Designing a minibinder against a ribonucleoside-diphosphate reductase

The target is a ribonucleoside-diphosphate reductase from Alphaproteobacteria, possibly a single domain of the enzyme. Its site combines a strand edge, a helical face and nearby loops.

Target sequence: MPNRRASETFDLEVAGLTYTATISRFDDGRPGEVFITSNKTGSAADTAARDAAIVASIAMQYGAPVDVIRRALCRDSSGRANGPLGVVLDLVAEGGAS

Starting binder, 90 residues: SIRLRARRRRGFVLTGEVRVGDRPPRTAKFLDDPSVTTRHSDPDGSNRYRILAIRRLSDDRYRLKLEVTYRDENGRPRTEVVDRTVTLEQ

This is the structural model for those sequences.
């Protein structure tokens, strides 16, 4: 089965660390998989990013909306995402509350 | 030759309509977070964006600096930097 599903790749610098995040979508266009790595392969930041992305992917595949996931992640007092998963989910979330 | 128009998509997320010359416009995504920089491409691979800086000047005015990479009429990659103040559209 050829896979021509759209994916988006973001290179992010968050809190002085560089990450690569790839978002893949279901056939209906909803995000269904996210993969995140740090350029510091094998570091604690790399492991945390990979694990967070795996858990988020499982949640989305079981039907959790992206908006529910991203709003539950750690944020600073201004409401900005603290980590790379929150950043990328904020960037790809569709629609939203005004 | 690059034209940029921006609007708020949601919360801290902005979108920028990027037009290179007479080509169809494309949409870049910006995060209003000066501690974060991003790089991404259009879904069809037409343009690539590196968001170098974003500063909120007021509720609806931002200073945006982005690098746009595209292919010229001969298929060669070209990179241009857009560094300008924009007023967000409704």
């Amino acid at each position: 089965m050829p896979n021509r599903r759209a994916s988006e790749t973001f290179d992010l610098e968050v809190a002085g660390l560089t990450y690569t995040a790839t978002i893949s979508r279901f056939d209906d266009g909803r995000p269904g998989e996210v993969f995140i790595t740090s350029n510091k392969t094998g570091s604690a930041a790399d492991t945390a990013a990979r694990d967070a992305a795996i858990v988020a992917s499982i949640a989305m595949q079981y039907g959790a909306p992206v908006d529910v996931i991203r709003r539950a992640l750690c944020r600073d007092s201004s409401g900005r995402a603290n980590g790379p998963l929150g950043v990328v989910l904020d960037l790809v979330a569709e629609g939203g509350a005004s | 030759s690059i034209r940029l128009r921006a609007r708020r998509r949601r919360g801290f997320v902005l979108t920028g309509e990027v037009r290179v010359g007479d080509r169809p416009p494309r949409t870049a995504k910006f995060l209003d977070d000066p501690s974060v920089t991003t790089r991404h491409s259009d879904p069809d691979g037409s343009n690539r964006y590196r968001i170098l800086a974003i500063r909120r000047l007021s509720d609806d005015r931002y200073r945006l600096k982005l690098e746009v990479t595209y292919r010229d009429e001969n298929g060669r990659p070209r990179t241009e930097v857009v560094d300008r103040t924009v007023t967000l559209e409704q």

The target's strand runs through E8 to E13, its helix presents V87, D90 and L91, and its loops contribute R80, A93 and E94. Every structure and binding outcome here is computed, and nothing has been measured. Each variant is built on and compared with the incumbent, the best design so far, and substitutions always name binder residues.

The first variant combines K29E, R39K and S41D. Binder K29 forms a salt bridge with target E8 and rests on L91, R39 pairs backbones with target D11, and S41 grazes target T9. It ranks far worse, with no reliable pose. Repulsion from target E8 may contribute.

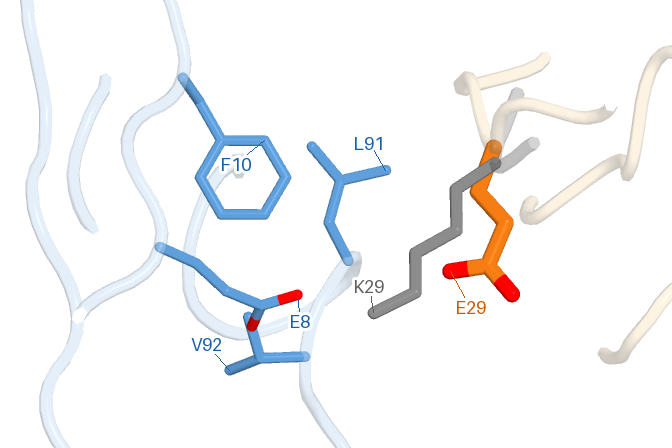
K29E near target E8, F10 and L91, with the old side chain gray, the new one orange and target residues blue. Throughout, dashed lines are the polar contacts of just the one model drawn; a bond that most other predictions lack is treated as absent in the text.

K29A, L31E and T37M come next. Besides the lysine, these replace a leucine lying against target V87 and a threonine hydrogen-bonded to target E13. The result ranks far worse and cannot be placed confidently. A carboxylate would plausibly suit that nonpolar patch poorly.

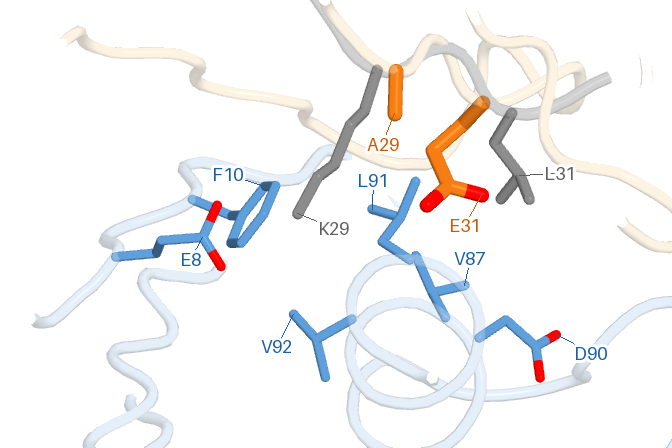
K29A and L31E overlaid on the earlier pose, near target E8, V87 and L91.

R10K, D33W and V36L alter the residues touching target R70, D90 and A93 (position 10), R80 (position 33), and V14 and V87 (position 36). This variant ranks far worse, leaving its placement uncertain. Bulkier loop residues may crowd the interface.

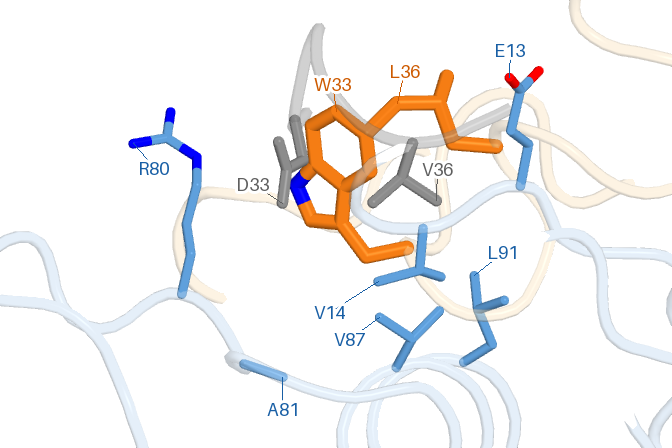
D33W and V36L overlaid on the earlier pose, near target V14, R80 and V87.

The next substitutions are R10H, F12Y and R23Q. Binder R10 hydrogen-bonds to the backbone of target D90 and A93 but sits near the like-charged R70. Binder F12 lies against target S78, G79 and R80, while R23 has no lasting contact. The variant ranks better and becomes the incumbent. H10 keeps the backbone bonds without the apparent repulsion, and Y12 hydrogen-bonds to target D90 and the A81 backbone. Either could explain the gain.

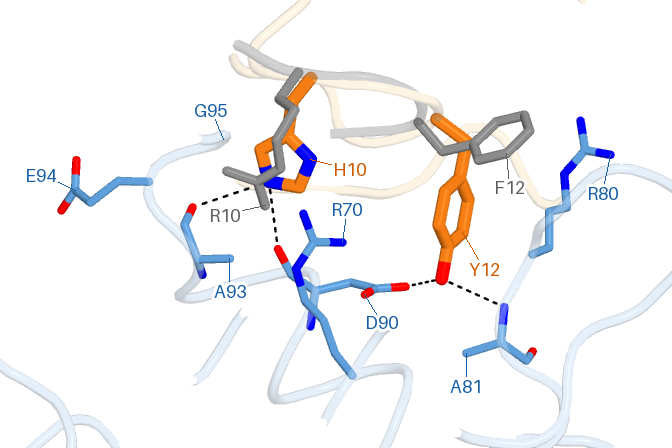
R10H and F12Y near target R70, R80, A81, D90 and A93.

S1G, K29A and T37Y change a noncontacting serine, the lysine paired with target E8 and the threonine backbone-bonded to target E13. Together they rank worse. A29 still touches target L91 but cannot form the salt bridge, and Y37 only brushes target D11. The lost polar contacts are the likely cost.

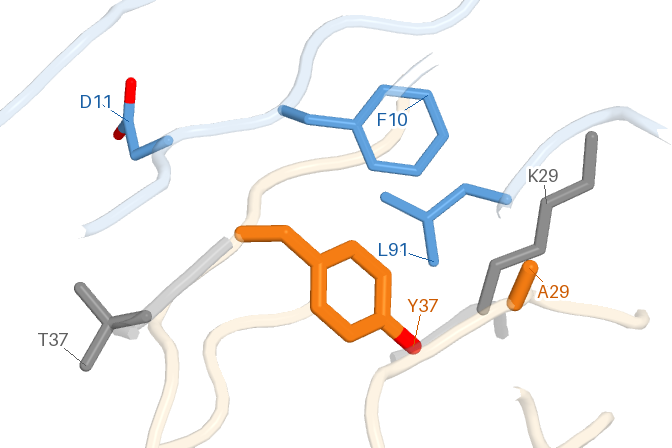
T37Y and K29A near target F10, D11 and L91, with the old binder overlaid on the new pose.

In Y12F, L31I and D33L, the outgoing tyrosine bonds to target A81 and D90, the leucine covers target V87 and L91, and the aspartate touches target R80. The design ranks far worse, without a dependable pose. Phenylalanine lacks the bonding hydroxyl, which is one possible cause.

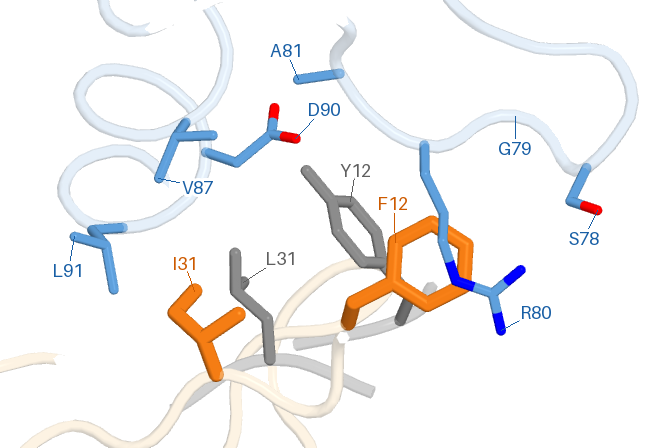
Y12F and L31I near target R80, A81, V87, D90 and L91.

Another variant carries R9Y, K29E and S35P. Binder R9 pairs with target E94 and bonds to the A93 backbone, K29 pairs with target E8, and S35 skims target E13 to A15. It ranks far worse, and no clear pose emerges. Removing basic partners of target glutamates may be responsible.

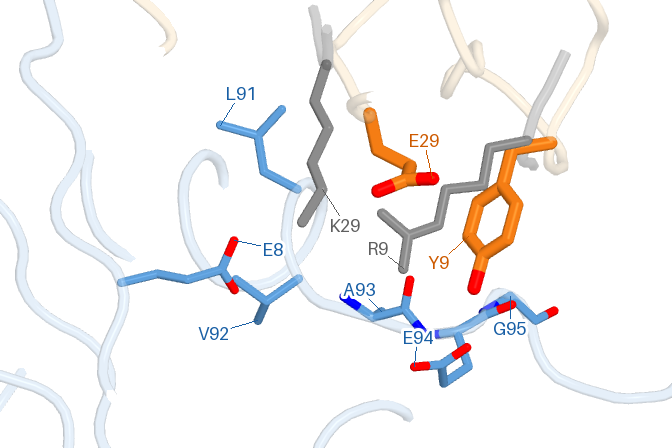
K29E and R9Y overlaid on the earlier pose, near target E8, A93 and E94.

R39L replaces the arginine backbone-paired with target D11, and A53S changes a residue outside the interface. The pair ranks better and is carried forward. L39 keeps the backbone bond and adds packing against target D11. Binder S41 now pairs backbones with target T9, and H40 bonds to target E8, although D32 loses its salt bridge to target R80. Longer strand pairing may account for the improvement.

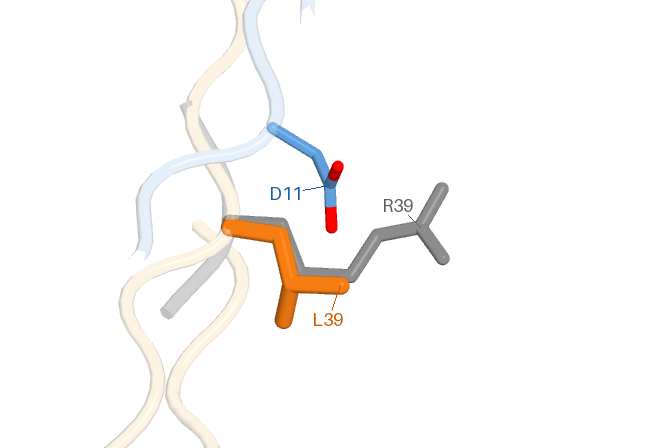
R39L beside target D11.

P34H, E67R and P77E all replace residues with no persistent target contact. This combination ranks worse. H34 grazes target E13 and new salt bridges appear, while binder H10, D32 and T37 lose hydrogen bonds to the target's A93, R80 and E13. The contacts do not identify which substitution is responsible.

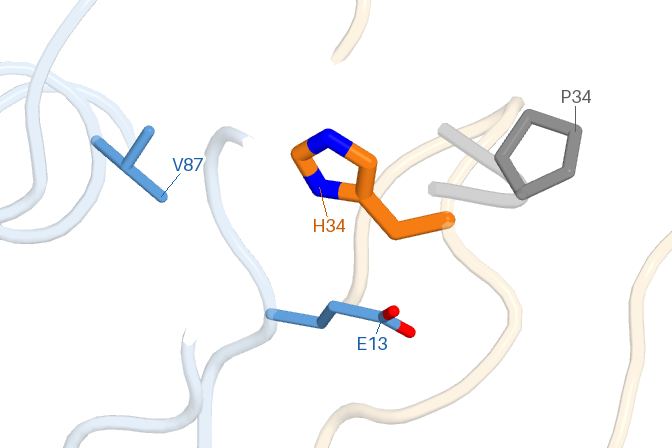
P34H near target E13 and V87, with the old binder overlaid on the new pose.

V13S, F30V and D32K follow. Binder V13 rests on target D90 and L91, F30 barely reaches target L91, and D32 bonds through its backbone to target R80. The variant ranks far worse, with its position unresolved. Serine offers less nonpolar surface, and lysine may repel the target arginine.

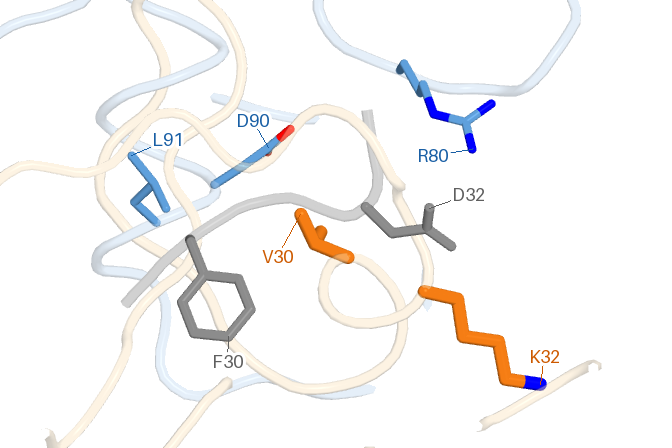
D32K and F30V overlaid on the earlier pose, near target R80, D90 and L91.

Y12F, K29Q and T37S act on the residues bonded to target A81 and D90, to E8, and to E13, respectively. These rank far worse and yield no convincing pose. Though modest in size, the changes remove both a hydroxyl and a charge, which may be too much together.

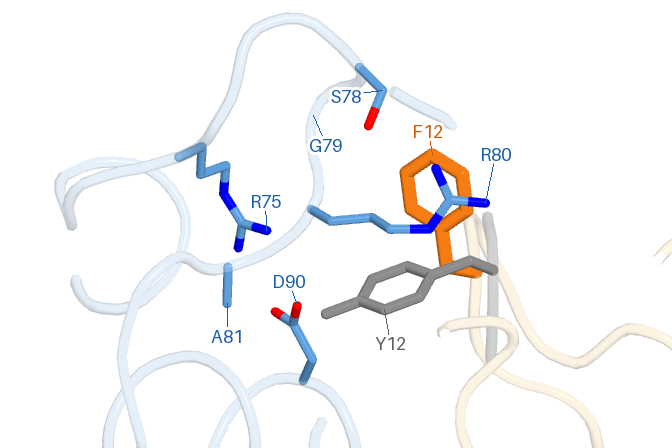
Y12F near target R80, A81 and D90.

P34H returns alongside H40Y and I51L. Of the old residues, only H40 contacts the target, bonding to E8 and lying against F10. This variant ranks better and becomes the incumbent. Y40 and L51 make no steady contact, and H34 only brushes target E13. Binder D32 and D33 gain salt bridges to target R80, and S35 replaces T37 in backbone pairing with target E13. The shifted pairing may help, but the earlier P34H variant gained the same salt bridges and ranked worse, so the cause is unclear.

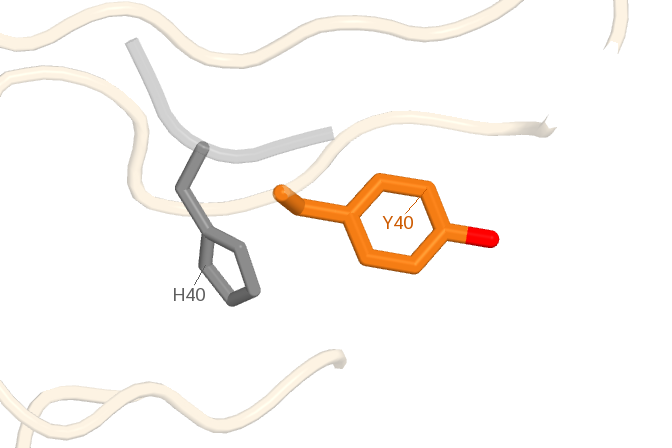
H40Y, with the old binder overlaid on the new pose and no target residue close enough to draw.

H10R, Y12F and G16L change the histidine bonded to target D90 and A93, the tyrosine bonded to target A81 and D90, and a noncontacting glycine. The outcome ranks far worse, with no trustworthy pose. Restoring the starting residues at 10 and 12 may undo the earlier gain, though G16L could also matter.

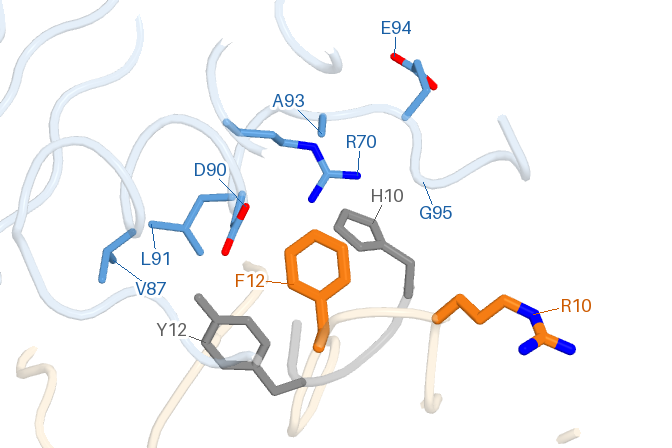
Y12F and H10R overlaid on the earlier pose, near target R70, D90 and A93.

R9L, K29M and D33S replace the salt-bridge partners of target E94, E8 and R80, respectively. The variant ranks far worse and finds no settled placement. Neutral side chains cannot supply those charge pairs, a likely reason.

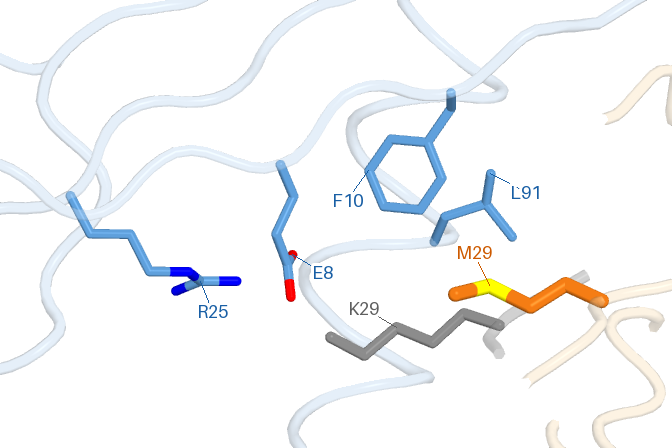
K29M near target E8, F10, R25 and L91.

R9L and Y12F are then joined by F30Y. The old residues pair with target E94, bond to target A81 and D90, and graze target L91, respectively. The design ranks worse. L9 loses contact, F12 lies against target G79 and R80 without hydrogen bonds, and Y30 still only grazes target L91. Binder K29 also loses its salt bridge to target E8. Fewer polar anchors probably explain the decline.

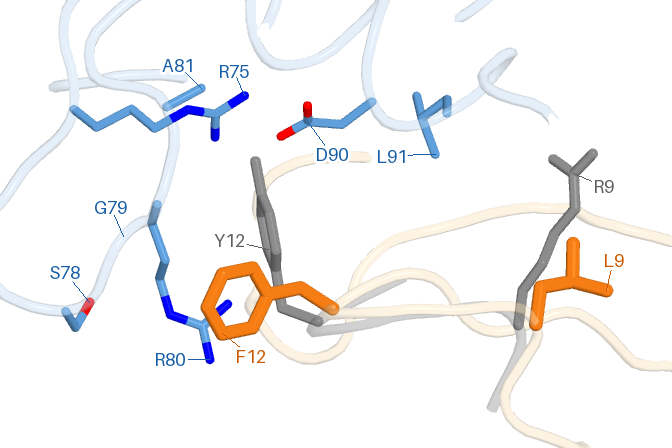
Y12F and R9L near target G79, R80, A81 and D90.

H34Y and V36N alter a histidine brushing target E13 and a valine resting on target L91. They rank far worse. Y34 packs along target D11 to E13, but N36 loses contact, binder T37 and T38 lose hydrogen bonds to target D11, and D32 loses its salt bridge to target R80. The new packing apparently cannot offset the disturbed loop.

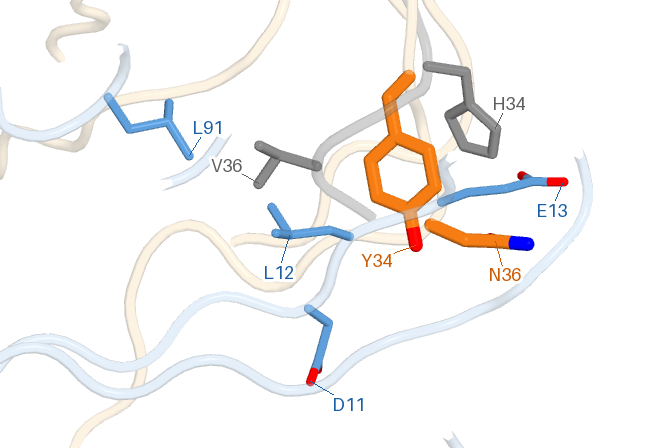
H34Y and V36N near target D11, L12, E13 and L91.

The best design overall carries R10H, F12Y, R23Q, P34H, R39L, H40Y, I51L and A53S. It ranks far better than the start and has a confidently predicted interface.

Final binder: SIRLRARRRHGYVLTGEVRVGDQPPRTAKFLDDHSVTTLYSDPDGSNRYRLLSIRRLSDDRYRLKLEVTYRDENGRPRTEVVDRTVTLEQ

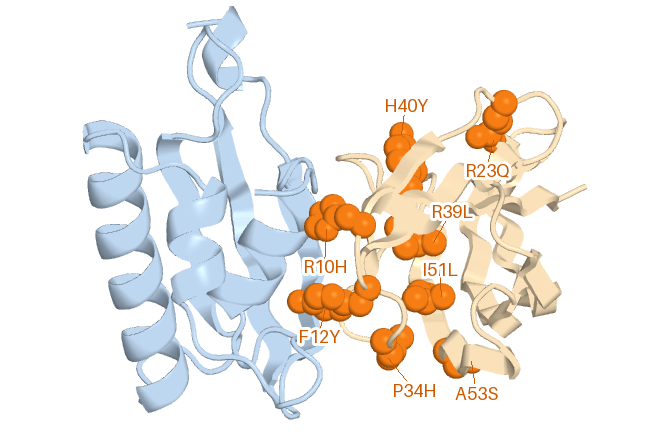
The final complex, with the target pale blue, the binder pale orange and side chains that differ from the start as orange spheres.

No substitution was tested alone, so the lessons rest on recurring patterns. The predictions favor histidine at binder position 10, bonding to the backbone of target D90 and A93, and tyrosine at 12, whose hydroxyl can reach target A81 and D90. They favor basic residues at 9 and 29 for target E94 and E8, and aspartates at 32 and 33 for target R80. Nonpolar binder residues V13, L31 and V36 cover the helical patch around target V87 and L91, while the backbones of binder S35 and T37 pair with target E13 and D11.

For predicted binding, avoid removing the Y12 hydroxyl or replacing K29, since every variant doing either ranks worse or far worse. Like charges facing target E8 or R80, polar residues on the helical patch and extra bulk at binder positions 33, 36 and 37 also appear unfavorable.